# Substitutions in a nanobody against a Megasphaera VRR-NUC protein

Target, a VRR-NUC domain-containing protein from Megasphaera: MDILEKEVEKYLVQYAHKNNILTYKLVSPGNSGVPDRIFVNRDGTVRFVEVKAPGKKPRPLQQSVFAKLANHNQPVLIIDTKGDAQLFIDQFRGGDDAV

Starting nanobody, numbered sequentially like the target: QVQLVESGGGLVQVGGSLRLSCVVSGSILSSYEMGWYRQAPGKRREMVADISYGGIPYYAGSVKGRFTISRDNAKKTSYLQMNNVKPEDTGVYYCRLVAAVIYWGQGTQVTVSS

In silico complex, binder last:
């Protein structure tokens, strides 16, 4: 894993915890290309997220898996900067301002 | 403050064409999906078309070959080109954006008259 990708992921996870959002690594043994993480907010909404180093795109196998998820109304968000990580968490915690 | 504003709805004759637009305002992630749903009176809201950030479309069977979804990421806009419209296409058309959460527009009425 790229060092910059690890830093984006670390920021994202720390900021999620600060905002009362659950997150876990997603692993599916025998199934390559699943998204890196899931996120769950207080409303019970689930989001799949793939973390990449800045400017990096998903590999072809990942793109195939993400398309299947999107076809089941579970699109995978790509987050490759701390700014997008912050925006994601700010919006995902909802308009309830995390009350 | 993400808002979706639909436009382009109205009255159209059977067999005619209409183009719907949806403009996104506010701060949004650098990747997001857009789509169009519709609701006829007395029916559930149903998917019409979705388009990925990279431009890959998906269509409901009832509109495949007649409708075309597209997007202009620079303008944060999606379009639904409705061709060869049928009476069953009548309904309120809603723009849908999927990012951190799901956002909906206010809806625009499409009425197909004979």
């Amino acid at each position: 894993m790229d060092i910059l990708e690890k830093e984006v992921e670390k920021y994202l996870v720390q900021y999620a915890h600060k905002n009362n959002i659950l997150t876990y690594k997603l692993v599916s043994p025998g199934n390559s290309g699943v998204p890196d993480r899931i996120f769950v907010n207080r409303d019970g909404t689930v989001r799949f997220v793939e973390v990449k180093a800045p400017g990096k795109k998903p590999r072809p196998l990942q793109q195939s898996v993400f398309a299947k998820l999107a076809n089941h109304n579970q699109p995978v968000l790509i987050i490759d900067t701390k700014g997008d990580a912050q925006l994601f968490i700010d919006q995902f915690r909802g308009g309830d301002d995390a009350v | 403050q993400v808002q979706l504003v639909e436009s382009g709805g109205g009255l159209v004759q059977v067999g005619g064409s209409l183009r719907l637009s949806c403009v996104v305002s506010g701060s949004i992630l650098s990747s997001y999906e857009m789509g169009w749903y519709r609701q006829a009176p007395g029916k559930r809201r149903e998917m019409v078309a979705d388009i990925s950030y990279g431009g890959i479309p998906y269509y409901a069977g009832s509109v495949k070959g007649r409708f075309t979804i597209s997007r202009d990421n620079a303008k944060k806009t999606s379009y639904l080109q409705m061709n060869n419209v049928k009476p069953e296409d009548t309904g309120v058309y809603y723009c849908r954006l999927v990012a951190a959460v799901i956002y909906w527009g206010q809806g625009t009425q499409v009425t197909v008259s004979s």

All structures and binding outcomes here were predicted by a model, and none was measured.

## CDR1 and CDR3 against the target's helix and strands

The first candidate changed the binder's serine 27 to leucine and alanine 100 to valine. Ser27 had rested on target Leu87 and hydrogen-bonded to Gln91 through the backbone. Ala100 had a backbone bond to target Arg47 and nestled against Phe88, Gln91 and Phe92. The candidate ranked far worse than the start, which remained the incumbent. No reliable pose emerged, so neither substitution could be singled out.

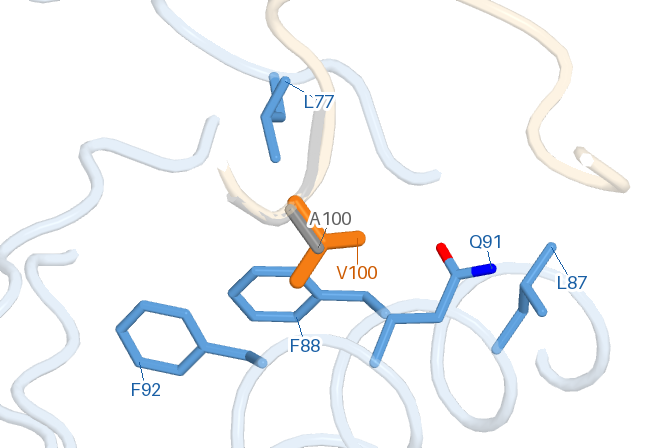
Alanine 100 to valine, overlaid near target Phe88, Gln91 and Phe92, with the old side chain gray, the new orange and the target blue. In every panel, a dashed line is a polar contact in that particular model; the discussion ignores those that don't recur across predictions.

Next came isoleucine 28 to aspartate, leucine 29 to methionine and valine 101 to phenylalanine. Ile28 had grazed target Leu87 and Gln91, Leu29 had lain against Leu77, Asp84, Leu87 and Phe88, and Val101 against Phe92. This ranked far worse, with no dependable placement. Reshaping two hydrophobic contacts while adding a nearby charge may have spoiled the fit.

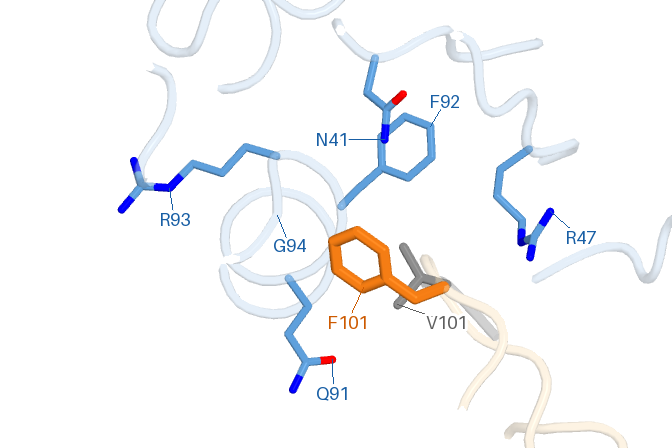
Valine 101 to phenylalanine, overlaid near target Arg47, Gln91 and Phe92.

Another candidate combined glutamate 33 to aspartate, valine 98 to threonine and valine 101 to glutamate. The first two had contacted target Pro75, the third Phe92. It ranked worse. In a shifted pose, Asp33 reached target Leu77 and the Ile78 backbone and Thr98 kept Pro75, but Glu101 only brushed Arg47. Binder Ser27 lost its Gln91 bond and Leu29 left Leu77 and Asp84, losses that probably outweighed the gains.

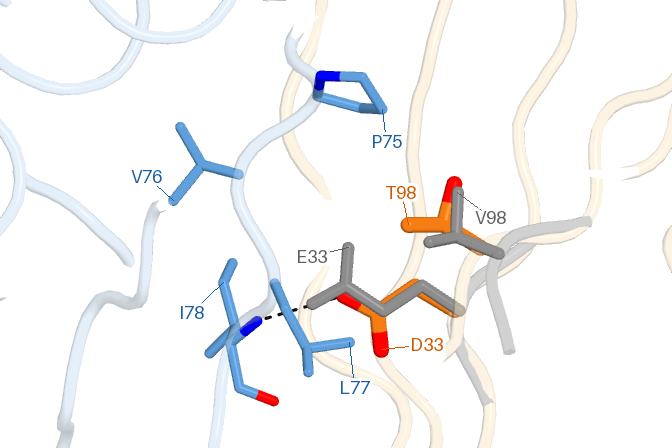
Glutamate 33 to aspartate and valine 98 to threonine, by target Pro75, Leu77 and Ile78.

Alanine 99 to tryptophan, alanine 100 to isoleucine and valine 101 to tryptophan enlarged the CDR3 stretch that bonded to target Arg47 and covered Phe88 and Phe92. The result ranked far worse. The model could not place it convincingly, perhaps because the combined bulk prevented a close backbone approach.

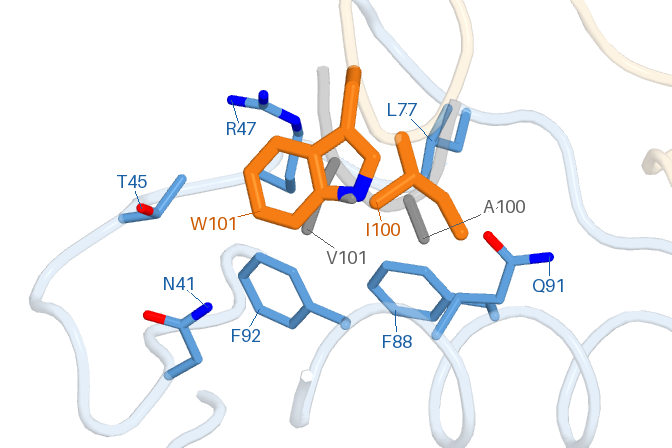
Alanine 100 to isoleucine and valine 101 to tryptophan, near target Arg47, Phe88 and Phe92.

Serine 27 to tyrosine, valine 98 to aspartate and tyrosine 103 to asparagine altered contacts with target Leu87 and Gln91, with Pro75, and faintly with Gln91, respectively. This candidate also ranked far worse and had no trustworthy pose. Burying a charge against proline could have contributed.

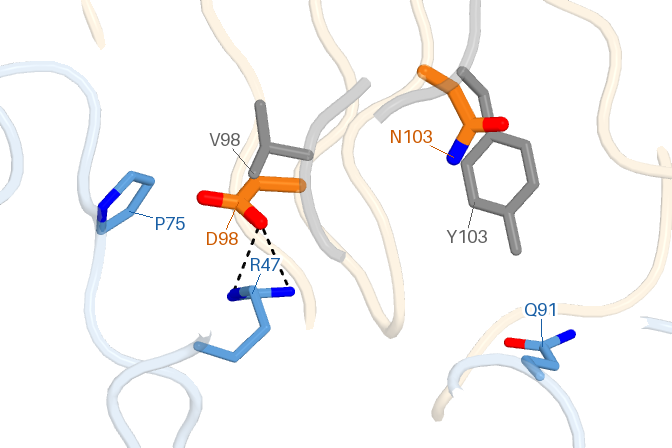
Valine 98 to aspartate and tyrosine 103 to asparagine, near target Pro75 and Gln91.

## CDR1 and the rim of the site

Serine 31 to tryptophan, tyrosine 58 to threonine and tyrosine 103 to glutamate replaced residues that only skimmed the target, at Leu77 and Ile78, Asn71, and Gln91 respectively. The candidate ranked worse. Trp31 settled against target Lys57 and Ile78 and bonded to Asp80, but the other two made no lasting contact. Binder Ala100 also lost target Phe92, which the new rim contacts apparently could not offset.

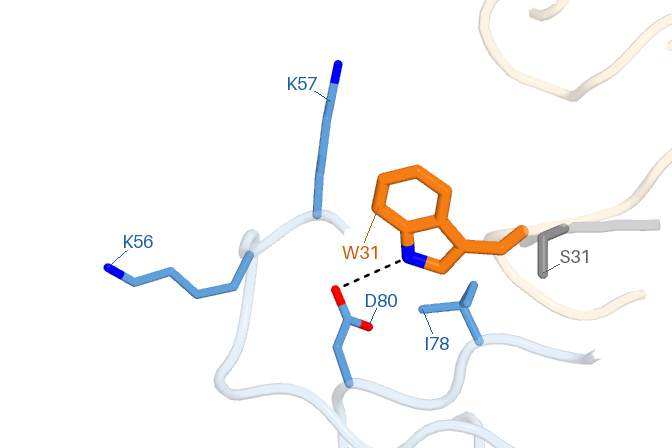
Serine 31 to tryptophan, beside target Lys57, Ile78 and Asp80.

The following candidate carried serine 31 to threonine, glutamate 33 to aspartate and valine 101 to isoleucine. The originals had lain near target Leu77 and Ile78, on Pro75, and on Phe92. It ranked far worse. With no credible pose, the contacts could not explain why such conservative substitutions cost so much.

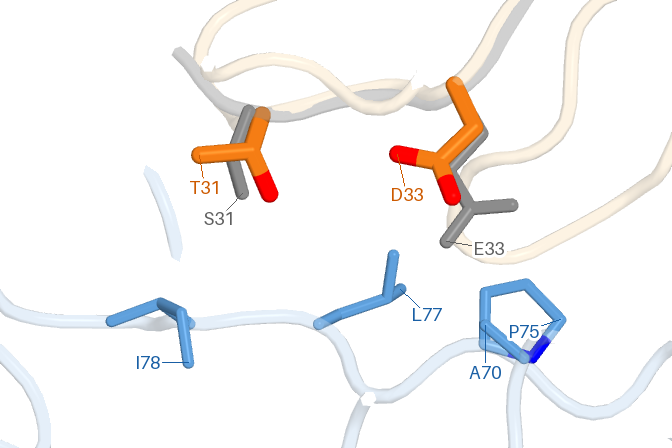
Serine 31 to threonine and glutamate 33 to aspartate, overlaid near target Pro75, Leu77 and Ile78.

Leucine 29 to isoleucine, serine 30 to arginine and glutamate 33 to asparagine all fell in CDR1. Leu29 had occupied the target patch around Leu77, Leu87 and Phe88, Ser30 had hydrogen-bonded to Asp84, and Glu33 had met Pro75. This ranked better, and all three were carried into a new incumbent. Ile29 kept the same partners, while Arg30 formed salt bridges with target Asp80 and Asp84, plus a backbone bond to Asp84. Asn33 touched only lightly, and binder Val101 slipped off target Phe92. Charge complementarity was a plausible reason, though no substitution was tested alone.

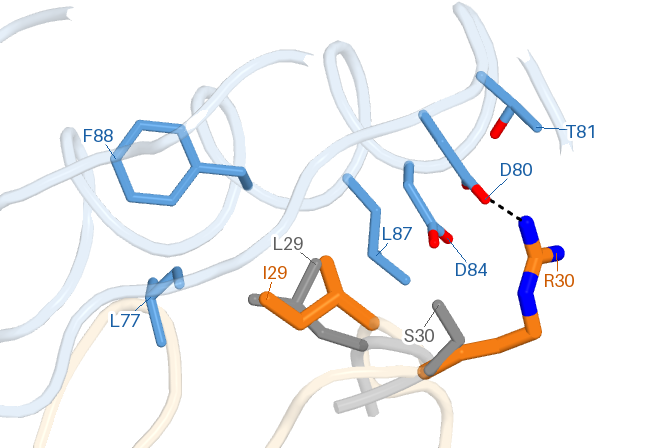
Leucine 29 to isoleucine and serine 30 to arginine, with target Leu77, Asp80, Asp84, Leu87 and Phe88.

## CDR3 between target Asn73 and Gln91

Valine 101 to tyrosine and tyrosine 103 to glutamine replaced residues that both grazed target Gln91, with Val101 also near Arg47. The pair ranked far worse than the new incumbent. Tyr101 leaned on target Gln91, Gln103 found no stable partner, and the binder shifted, possibly to accommodate the ring.

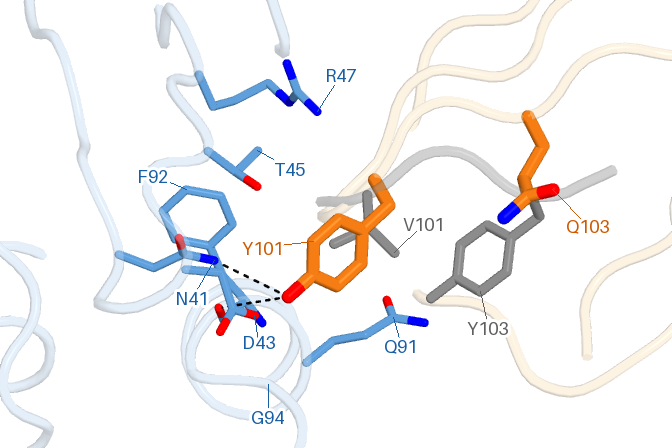
Valine 101 to tyrosine and tyrosine 103 to glutamine, near target Arg47, Gln91 and Phe92.

Alanine 99 to serine and tyrosine 103 to phenylalanine involved a backbone bond to target Arg47 and a faint touch on Gln91. The ranking was essentially unchanged, and the incumbent stayed. Ser99 kept the bond, as suits a main-chain interaction, while Phe103 had no persistent contact.

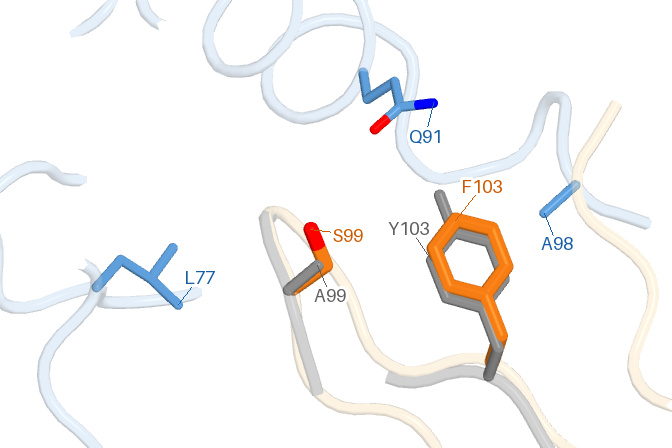
Alanine 99 to serine and tyrosine 103 to phenylalanine, near target Leu77 and Gln91.

Isoleucine 28 to serine came with arginine 96 to tyrosine. Ile28 had brushed target Leu87 and Gln91, and Arg96 had hydrogen-bonded to Asn73. This ranked far worse. The binder took a different pose, with Ser28 disengaged and Tyr96 just reaching target Ala70. The lost Asn73 bond may have helped orient it.

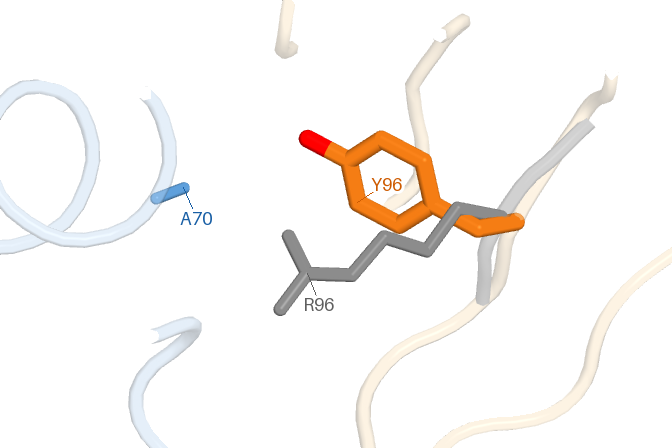
Arginine 96 to tyrosine, near target Ala70.

Valine 98 to tryptophan and valine 101 to tryptophan put large rings where there had been contact with target Pro75 and, lightly, Arg47 and Gln91. The candidate ranked worse. Trp98 spread across target Arg47, Asn73, Gln74 and Pro75, bonding to the proline's backbone, and Trp101 reached Thr45, Gly95 and Asp96. These broader contacts did not explain the decline.

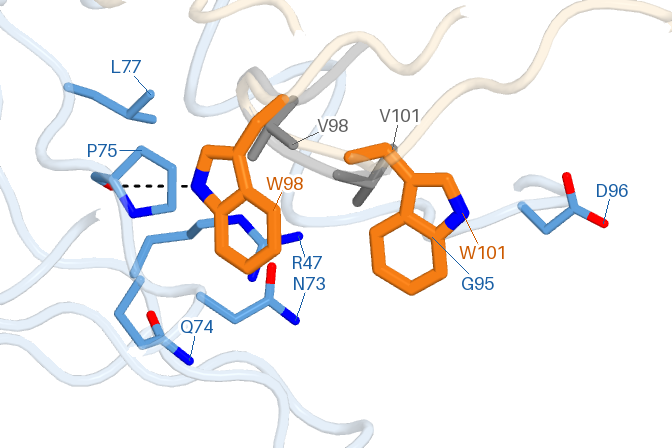
Valines 98 and 101 to tryptophan, with target Arg47, Pro75, Gly95 and Asp96.

Alanine 99 to phenylalanine, alanine 100 to lysine and valine 101 to aspartate rewrote the stretch facing target Arg47, Phe88, Gln91 and Phe92. It ranked about level with the incumbent, which was retained. In a different pose, both backbone bonds to target Arg47 survived, Phe99 met Gln91, and Lys100 formed a salt bridge with Asp43, while Asp101 hardly engaged. The new contacts may have compensated for position 100 leaving the aromatic patch.

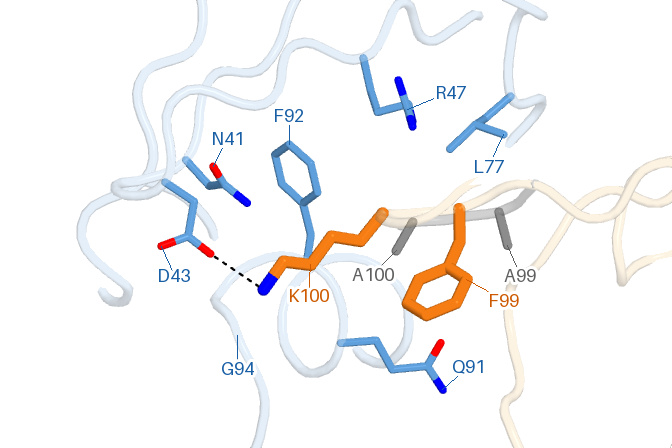
Alanine 99 to phenylalanine and alanine 100 to lysine, with target Asp43, Arg47 and Gln91.

## The loops around target Leu87, Gln91 and Phe92

Serine 27 to threonine altered the residue on target Leu87 and Gln91, while tyrosine 53 to alanine removed a ring with no regular partner. Together they ranked worse. Thr27 only skimmed target Gln91 and Ala53 grazed Ala70. As the pose shifted, binder Gly26 took over the Gln91 bond, but Ile29 lost target Asp84, Leu87 and Phe88, probably the larger cost.

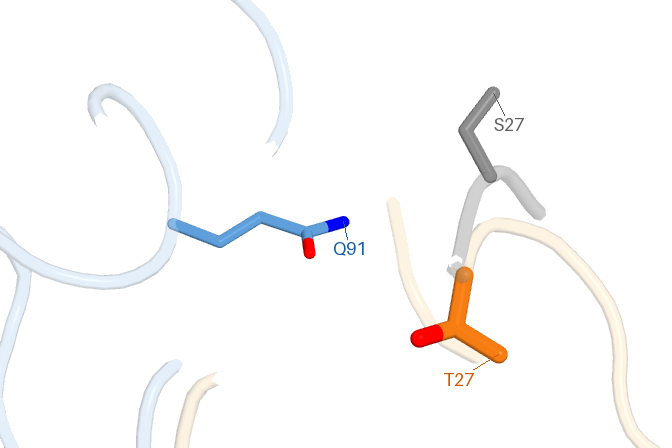
Serine 27 to threonine, beside target Gln91.

Serine 27 to tyrosine returned, now with tyrosine 103 to proline. Both originals had adjoined target Gln91, and Ser27 also Leu87. This ranked far worse, without a believable pose. Every larger residue at 27 had accompanied a decline, suggesting limited room, although proline could also have distorted CDR3.

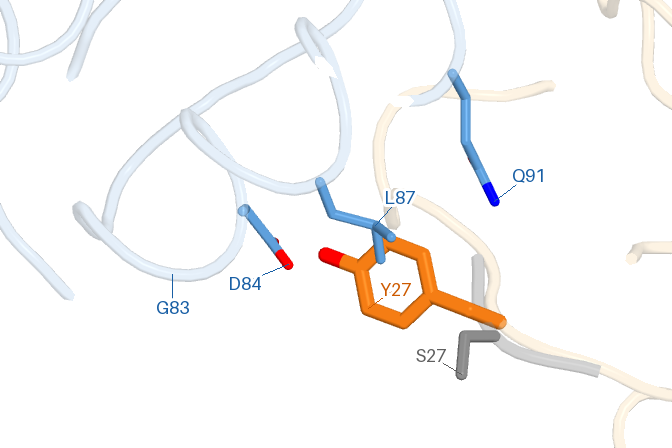
Serine 27 to tyrosine, overlaid near target Asp84, Leu87 and Gln91.

Isoleucine 28 to phenylalanine and valine 101 to proline changed light contacts with target Leu87 and Gln91, and with Arg47 and Gln91. A worse ranking followed. Phe28 stayed peripheral and Pro101 met target Gln91 and Asp96, but binder Ala99 lost its Arg47 bond, perhaps because proline constrained the loop.

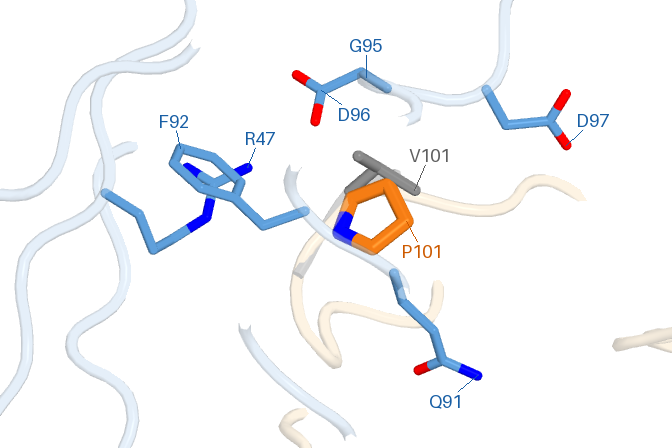
Valine 101 to proline, near target Arg47, Gln91 and Asp96.

Isoleucine 28 to phenylalanine was then combined with arginine 30 to serine and asparagine 33 to aspartate. Ile28 had grazed the target helix, Arg30 had paired with Asp80 and Asp84, and Asn33 had skimmed Pro75, Val76 and Leu77. The candidate ranked far worse and yielded no convincing pose. Removing the salt bridges while adding negative charge was a likely cause.

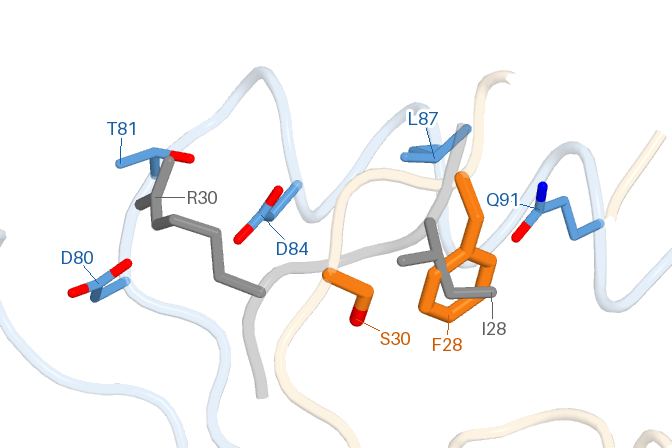
Arginine 30 to serine and isoleucine 28 to phenylalanine, overlaid near target Asp80, Asp84 and Leu87.

Alanine 100 to threonine was paired with valine 101 to isoleucine. Ala100 had bonded to target Arg47 and sat against Phe88, Gln91 and Phe92, while Val101 brushed Arg47 and Gln91. This ranked better and became the incumbent. Thr100 kept those contacts and added a hydrogen bond to target Gln91, and Ile101 regained Phe92. Elsewhere, binder Asn33 bonded to target Asn73 and the Ala70 backbone, and binder Asp50 to Asn73, while Arg30 lost its backbone bond to Asp84 and Ser31 left Ile78. Threonine's methyl and hydroxyl plausibly suited this mixed aromatic and polar surface, though the credit was shared.

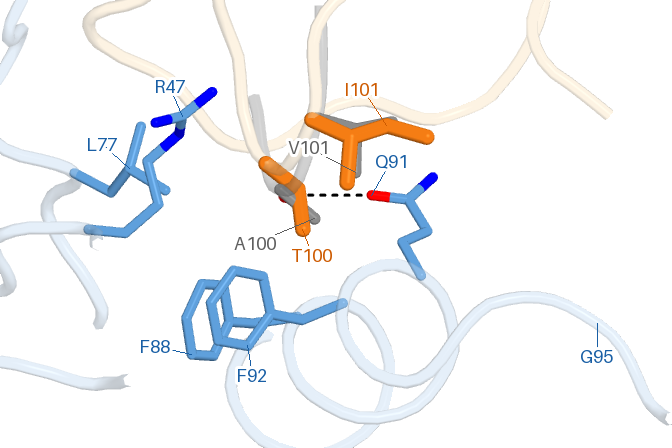
Alanine 100 to threonine and valine 101 to isoleucine, with target Arg47, Phe88, Gln91 and Phe92.

## The interface as a whole

That candidate was the best overall, carrying Ile29, Arg30, Asn33, Thr100 and Ile101. It ranked far better than the start, with moderate confidence in its predicted interface.

Final nanobody: QVQLVESGGGLVQVGGSLRLSCVVSGSIIRSYNMGWYRQAPGKRREMVADISYGGIPYYAGSVKGRFTISRDNAKKTSYLQMNNVKPEDTGVYYCRLVATIIYWGQGTQVTVSS

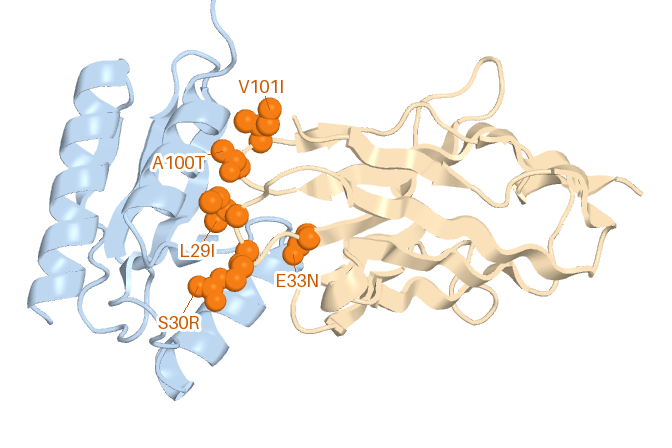
The final complex, with the target pale blue, the binder pale orange and the substituted side chains as orange spheres.

The predictions favored a branched aliphatic residue at binder position 29 against target Leu77, Leu87 and Phe88, flanked by a small serine at 27 and an arginine at 30 reaching target Asp80. Neutral asparagine suited position 33, near target Ala70 and Asn73. In CDR3, they favored valine at 98 on target Pro75, backbone bonds from 99 and 100 to Arg47, threonine at 100 against Phe88, Gln91 and Phe92, and isoleucine at 101 on Phe92.

They argued against enlarging position 27, placing aspartate at 33, replacing Arg96, or putting an aromatic residue or proline at 101. Because substitutions always came in groups, these preferences remained inferences.